# Fitting a minibinder to a Tahibacter lipid transport protein

A surface that mixes greasy side chains with arginines asks two things of a binder. The greasy parts need covering, while the charges need polar partners or continued access to water. Our site, on a polyketide cyclase/dehydrase/lipid transport protein from Tahibacter, is such a surface, and we approach it with a 65-residue helical minibinder.

Target sequence: MPTHTSHTLLATTPQQAYDYLTMPACWHEWHAASLGTIPDTRAALGKDAAFEENIRTAGFRRRLHWRVTDAQRPAYWQATASMADGSRVRLRYEFAADGSGTLFTRTLDYAVQPLWLRAVDAVIGRWRIRRETALALGKLQQRFAQRGPV

Starting binder: SGDLFLEALPFAAEVVEVMEEVEDYAERRRDEDGDEDEYERVQRLLDEISDALIELLYSAYRASR

The binder's two helices lie along a helical stretch of the target that runs from hydrophobic W116, V120 and I124, past W127, to R128 and R131. Every structure here, and every verdict on binding, is computed rather than measured. Each variant is built from the current lead, the best design so far.

## A12E

Binder A12, in the first helix, only grazes target V123. Computed against the starting design, A12E is negative for binding and is dropped.

The glutamate reaches target V120, V123 and I124 and hydrogen-bonds to the I124 backbone, while binder E23 loses its salt bridge to target R131. Burying a charge among hydrophobic residues probably costs more than the new contacts repay.

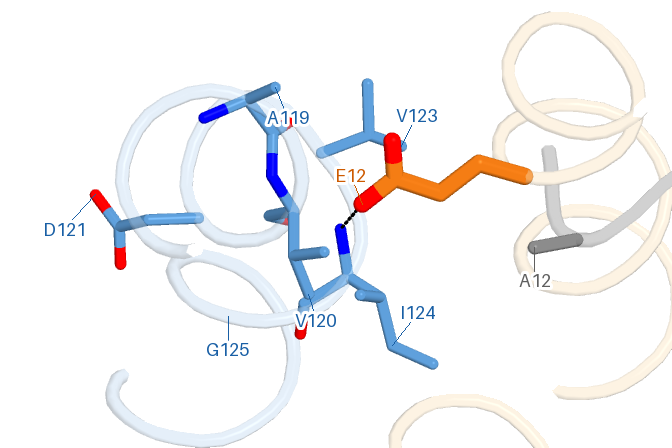
A12E beside target V120, V123 and I124, with the old side chain in gray, the new one in orange and target residues in blue. Throughout, dashed lines are the polar contacts of just the one model drawn; the description keeps to bonds found in a majority of the models.

## E23W and Y61L

Binder E23 hydrogen-bonds to target W127 and pairs with R131, while binder Y61 rests on target W116. Under these replacements, predicted affinity hardly moves, and neither is kept.

The new tryptophan lies against target W127, R130, R131 and A134, and the leucine still meets W116. Broader packing may just offset the lost polar bonds, though the two replacements could also mask each other.

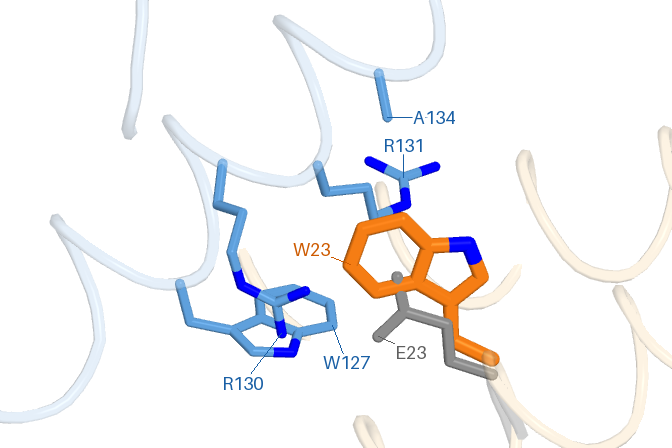
E23W with target W127, R130, R131 and A134.

## E23Y

This variant gives up the same glutamate's bonds to target W127 and R131, with no other replacement. It is predicted to bind neither more strongly nor more weakly, so the lead stands.

The tyrosine leans on target R131. Position 23 seems able to trade charge pairing for aromatic packing at little cost or profit.

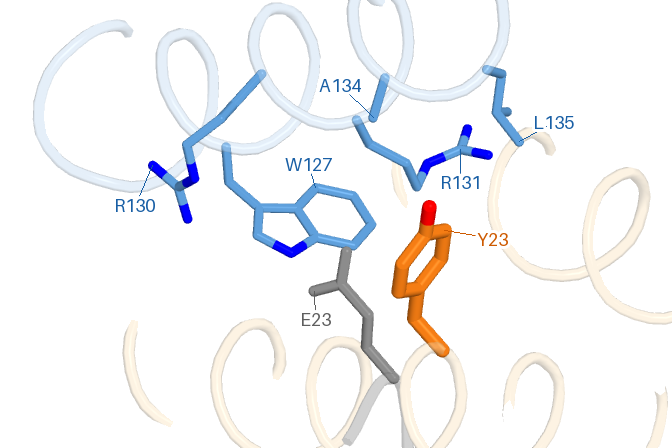
E23Y near target W127, R130 and R131.

## M19R

Binder M19, in the first helix, sits against target W127. The predicted effect of M19R is to weaken binding sharply, and it is discarded.

The variant has no reliable docked structure, so its contacts are unknown. A likely problem is that arginine brings a positive charge into a hydrophobic contact close to target R128 and R131.

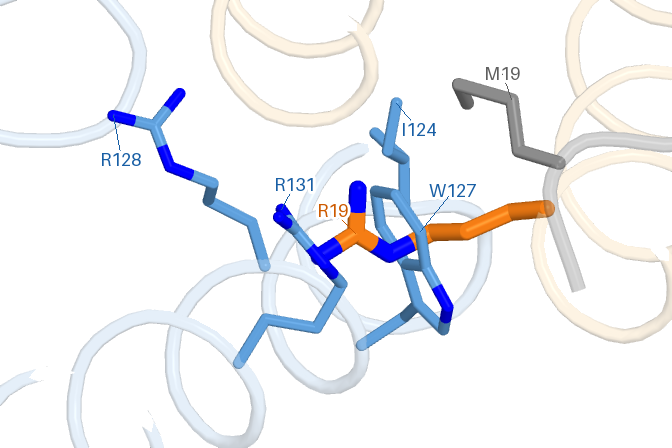
M19R laid onto the earlier design's pose, with target I124, W127, R128 and R131.

## Q43L

Binder Q43, in the second helix, both touches and hydrogen-bonds to target R131. For this binder, Q43L is predicted to be about neutral, and it is not adopted.

Leucine keeps touching target R131 and reaches L135, but its side chain cannot hydrogen-bond. Nonpolar contact appears to compensate for the polar contact it replaces.

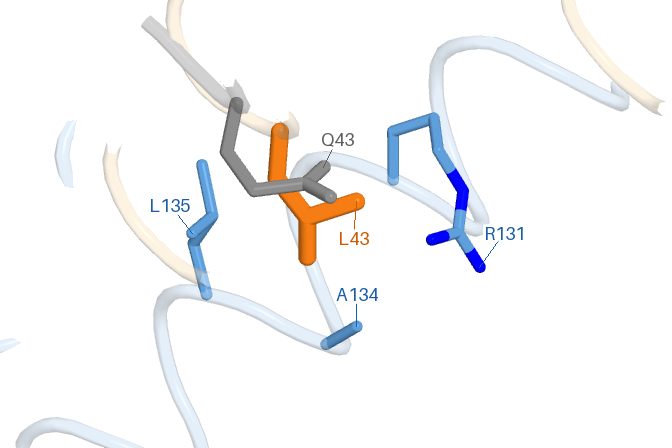
Q43L with target R131, A134 and L135.

## Y39F

Binder Y39, in the second helix, has no lasting contact with the target. The affinity prediction for Y39F is an improvement, and this variant becomes the current lead.

The phenylalanine settles against target L135, although binder E23 and Q43 each lose a polar bond to target R131. Without its hydroxyl, the ring is probably easier to bury beside a leucine. Tyrosine also reaches L135 in both position 23 variants without a net gain, so contact alone may not be enough.

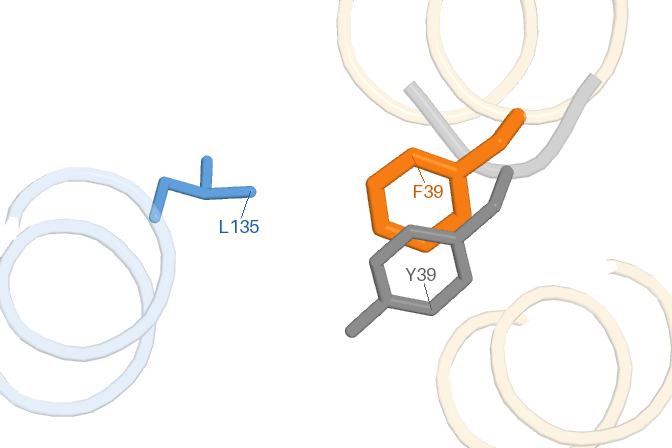
Y39F beside target L135.

## E27Y

Binder E27, in the first helix, makes no consistent target contact. Computed against the current lead, E27Y is positive for binding and is carried forward with F39.

The tyrosine brushes target A134 and L135. Binder Q43 regains a backbone hydrogen bond with target R131, while binder I54 loses touch with target F60. The ring may help cover the edge of the interface, but such light contact explains the gain only partly.

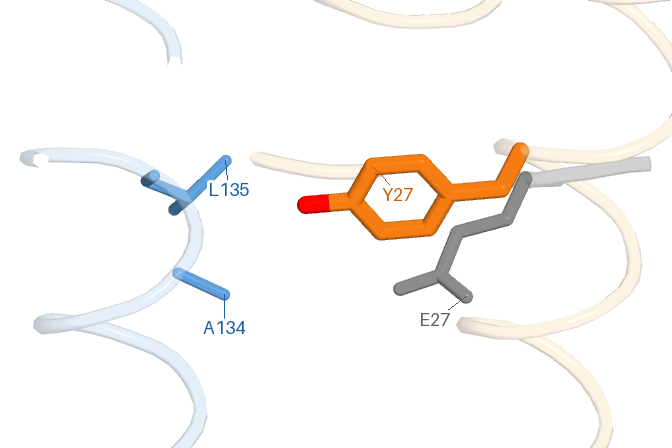
E27Y with target A134 and L135.

## Y27Q and L57R

Binder Y27 skims target A134 and L135, while binder L57, in the second helix, nestles against target V120. Under this pair, predicted affinity falls steeply, and the lead is unchanged.

No trustworthy pose emerges. Arginine facing the hydrophobic patch is the likelier culprit, but this variant cannot separate it from the loss of the tyrosine.

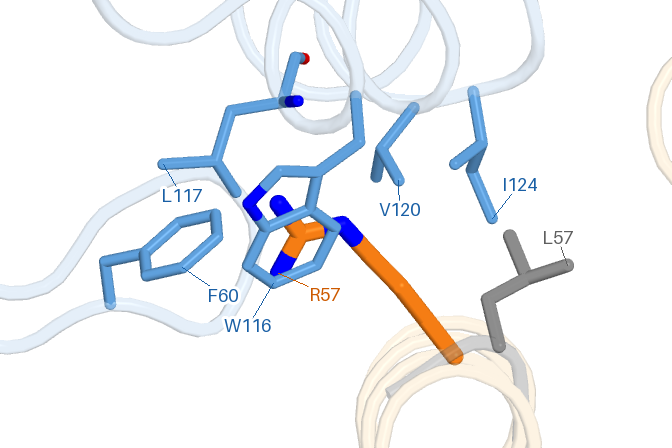
L57R laid onto the earlier design's pose, among target F60, W116, L117, V120 and I124.

## D47A, D51E and I54V

In the current lead, binder D47 forms a salt bridge with target R131, and binder D51 with target R56 and R128. Binder I54 touches target A58 and I124. The triple variant is predicted to bind about as well as the lead and is set aside.

Alanine keeps only a faint contact with target R131. Glutamate holds target R56 and touches the A58 and G59 loop but lets go of R128, while valine meets target A58, F60 and I124. These salt bridges may be worth little because water competes for them, or the new packing may make up for their loss.

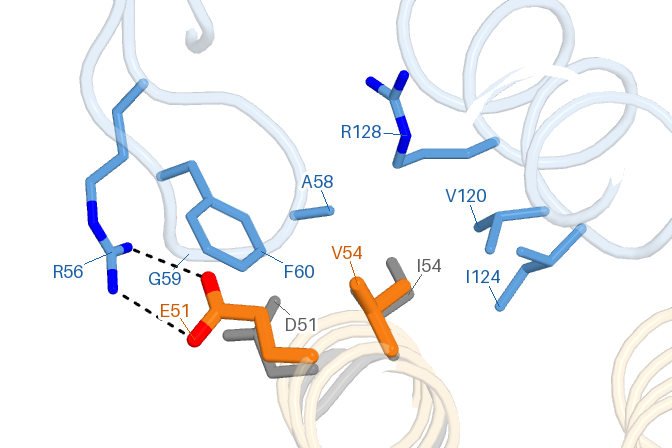
I54V and D51E with target R56, A58, G59, F60, I124 and R128.

## Y27F

This replacement removes only the hydroxyl from binder Y27, which lightly touches target A134 and L135. The predicted effect is weaker binding, so tyrosine stays.

Phenylalanine just reaches target L135 and no longer meets A134. No hydrogen bond to the target accounts for the hydroxyl's value, but it may suit a partly exposed position. The same chemical change has opposite predicted effects at positions 27 and 39.

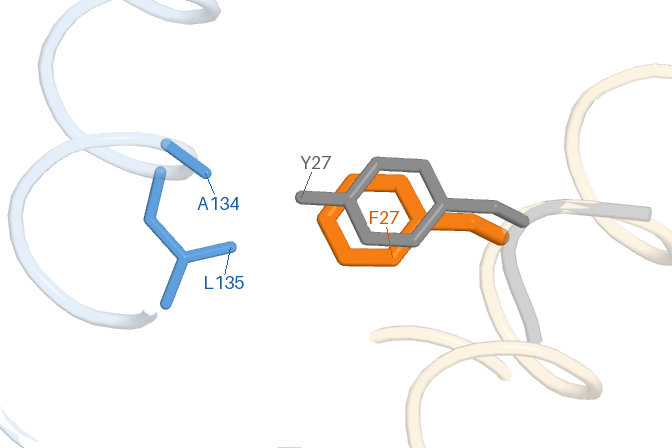
Y27F with target A134 and L135.

## F5Q and Y58P

Binder F5 covers target W116, A119 and V120, and binder Y58 has contacts with target F60 and W116. For this binder, the pair is predicted to hinder binding severely, and it is rejected.

Glutamine finds no stable partner on the target, and proline retains only W116. Uncovering the hydrophobic patch and putting proline in a helix are both plausible causes, and their shares are unknown.

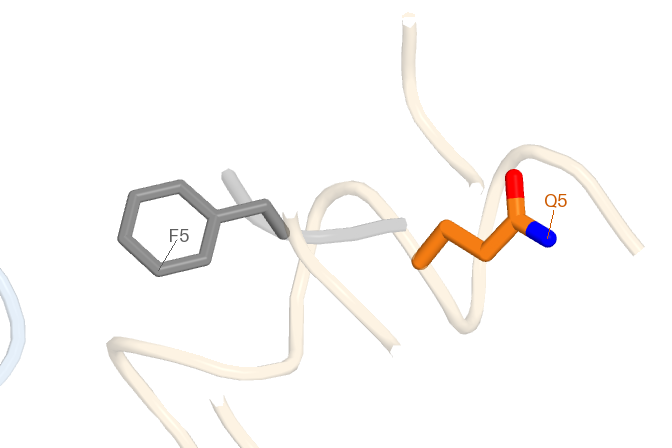
F5Q with the old binder laid onto the new pose, where no target residue is close enough to be drawn.

## L57N

Here binder L57, the partner of target V120, changes alone. The affinity prediction is a large decline, so leucine remains.

Asparagine makes only glancing contact with target V120 and I124. Although similar in size to leucine, its side chain carries an amide that needs hydrogen-bond partners, which these side chains cannot offer. The result also supports suspicion of L57R in the earlier pair.

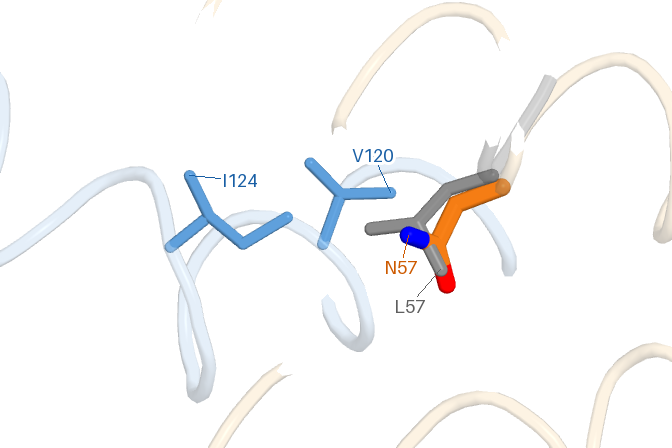
L57N with target V120 and I124.

## L46P

Binder L46, midway along the second helix, lies against target R131. In the computed comparison, L46P is negative for binding and is not retained.

Proline touches target W127 and R131, and binder E23 and D47 gain salt bridges with target R131 and R128, respectively. These contacts do not explain the decline. Proline lacks the backbone NH that a helix relies on, so strain within the binder is a reasonable guess.

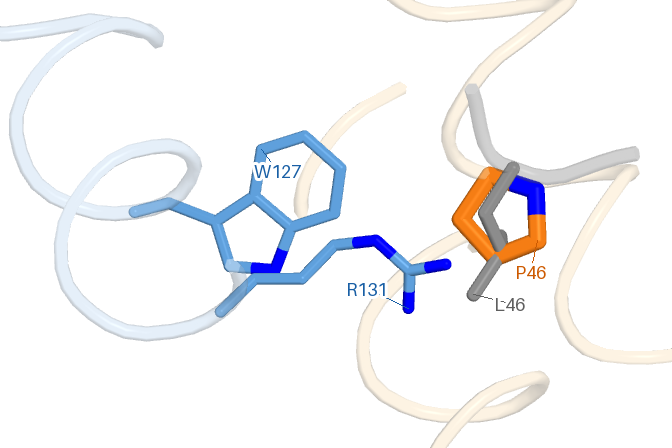
L46P with target W127 and R131.

## D51V and L57P

Binder D51 pairs with target R56 and R128, and binder L57 covers target V120. Under these replacements, predicted affinity drops a long way, and both are abandoned.

The complex cannot be modelled with confidence. Valine removes a charge partner, while proline removes the leucine and probably disturbs the helix. Position 57 is a strong suspect given L57N, but D51V is never tested alone.

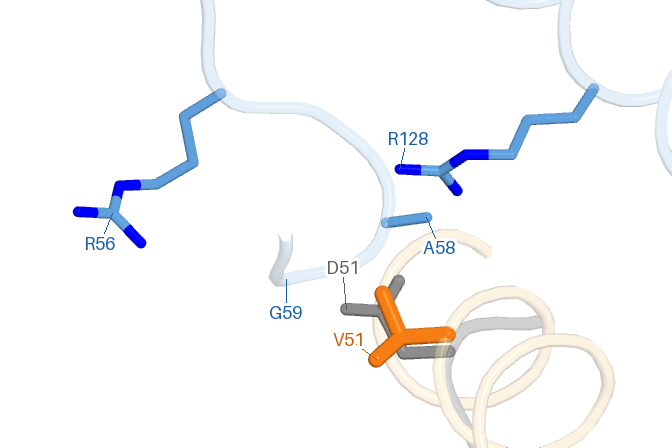
D51V with target R56, A58, G59 and R128.

## M19L and E20K

Binder M19 and E20 both lie against target W127. The variant carrying M19L and E20K is predicted to be the stronger binder and takes over as the current lead.

Both new side chains keep that contact, and binder I54 regains target F60. Leucine preserves the hydrophobic character that M19R removed, with less flexibility than methionine. Lysine can lay its carbon chain along the tryptophan while leaving its charge in water. Either or both could supply the gain.

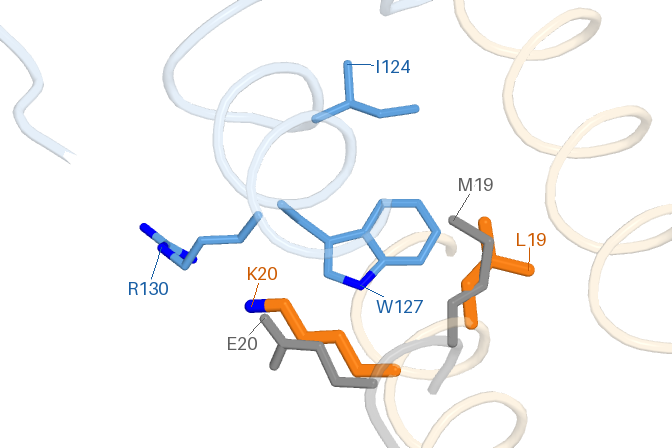
M19L and E20K with target I124, W127 and R130.

## E14G, S50G and Y58V

Binder E14 has no regular target contact. Binder S50 touches target W127 and hydrogen-bonds to R128, while binder Y58 now meets only target W116. Together, the replacements are predicted to strengthen binding, and all three are kept.

G14 remains out of contact. Binder G50 and D47 each make a backbone hydrogen bond with target R128, and binder V58 touches target F60 as well as W116. Smaller side chains may let the second helix seat more closely, though no single replacement can take the credit.

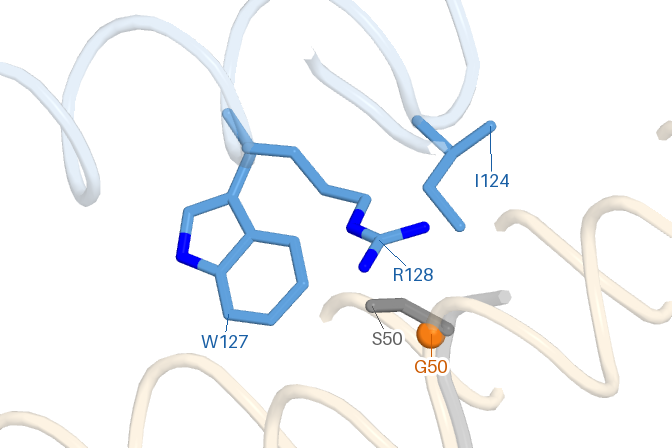
S50G with target I124, W127 and R128.

## The resulting design

That variant is the best overall. It carries E14G, M19L, E20K, E27Y, Y39F, S50G and Y58V, has a confidently modelled interface, and is predicted to bind far better than the starting design.

Final binder: SGDLFLEALPFAAGVVEVLKEVEDYAYRRRDEDGDEDEFERVQRLLDEIGDALIELLVSAYRASR

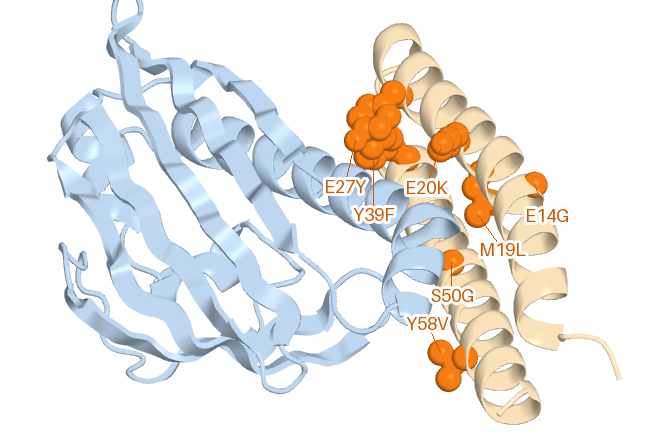
The final complex, with the target in pale blue, the binder in pale orange and side chains that differ from the start as orange spheres.

## What this target wants

The predictions favor hydrophobic cover for the target's W116, V120 and I124 patch and nearby F60, supplied by binder F5, V16, L53, I54, L57, V58 and Y61. Leucine at 57 has the clearest support. Against target W127, they favor a nonpolar residue at binder position 19, with lysine fitting alongside at 20. Near target L135, they prefer phenylalanine at binder position 39 and tyrosine at 27, although the latter makes no firm contact in the final model.

Binder E23, Q43, D47 and D51 provide polar partners for the target's arginines, but these positions tolerate some exchange of polar bonds for packing. Glycine at binder position 50 fits beside target R128, with the caveat that it was tested only in combination.

The predictions argue against glutamate at binder position 12, arginine at 19, polar or charged residues at 57, and proline within the second helix. An added contact seems to pay only when its chemistry suits the surface and the helix behind it stays intact.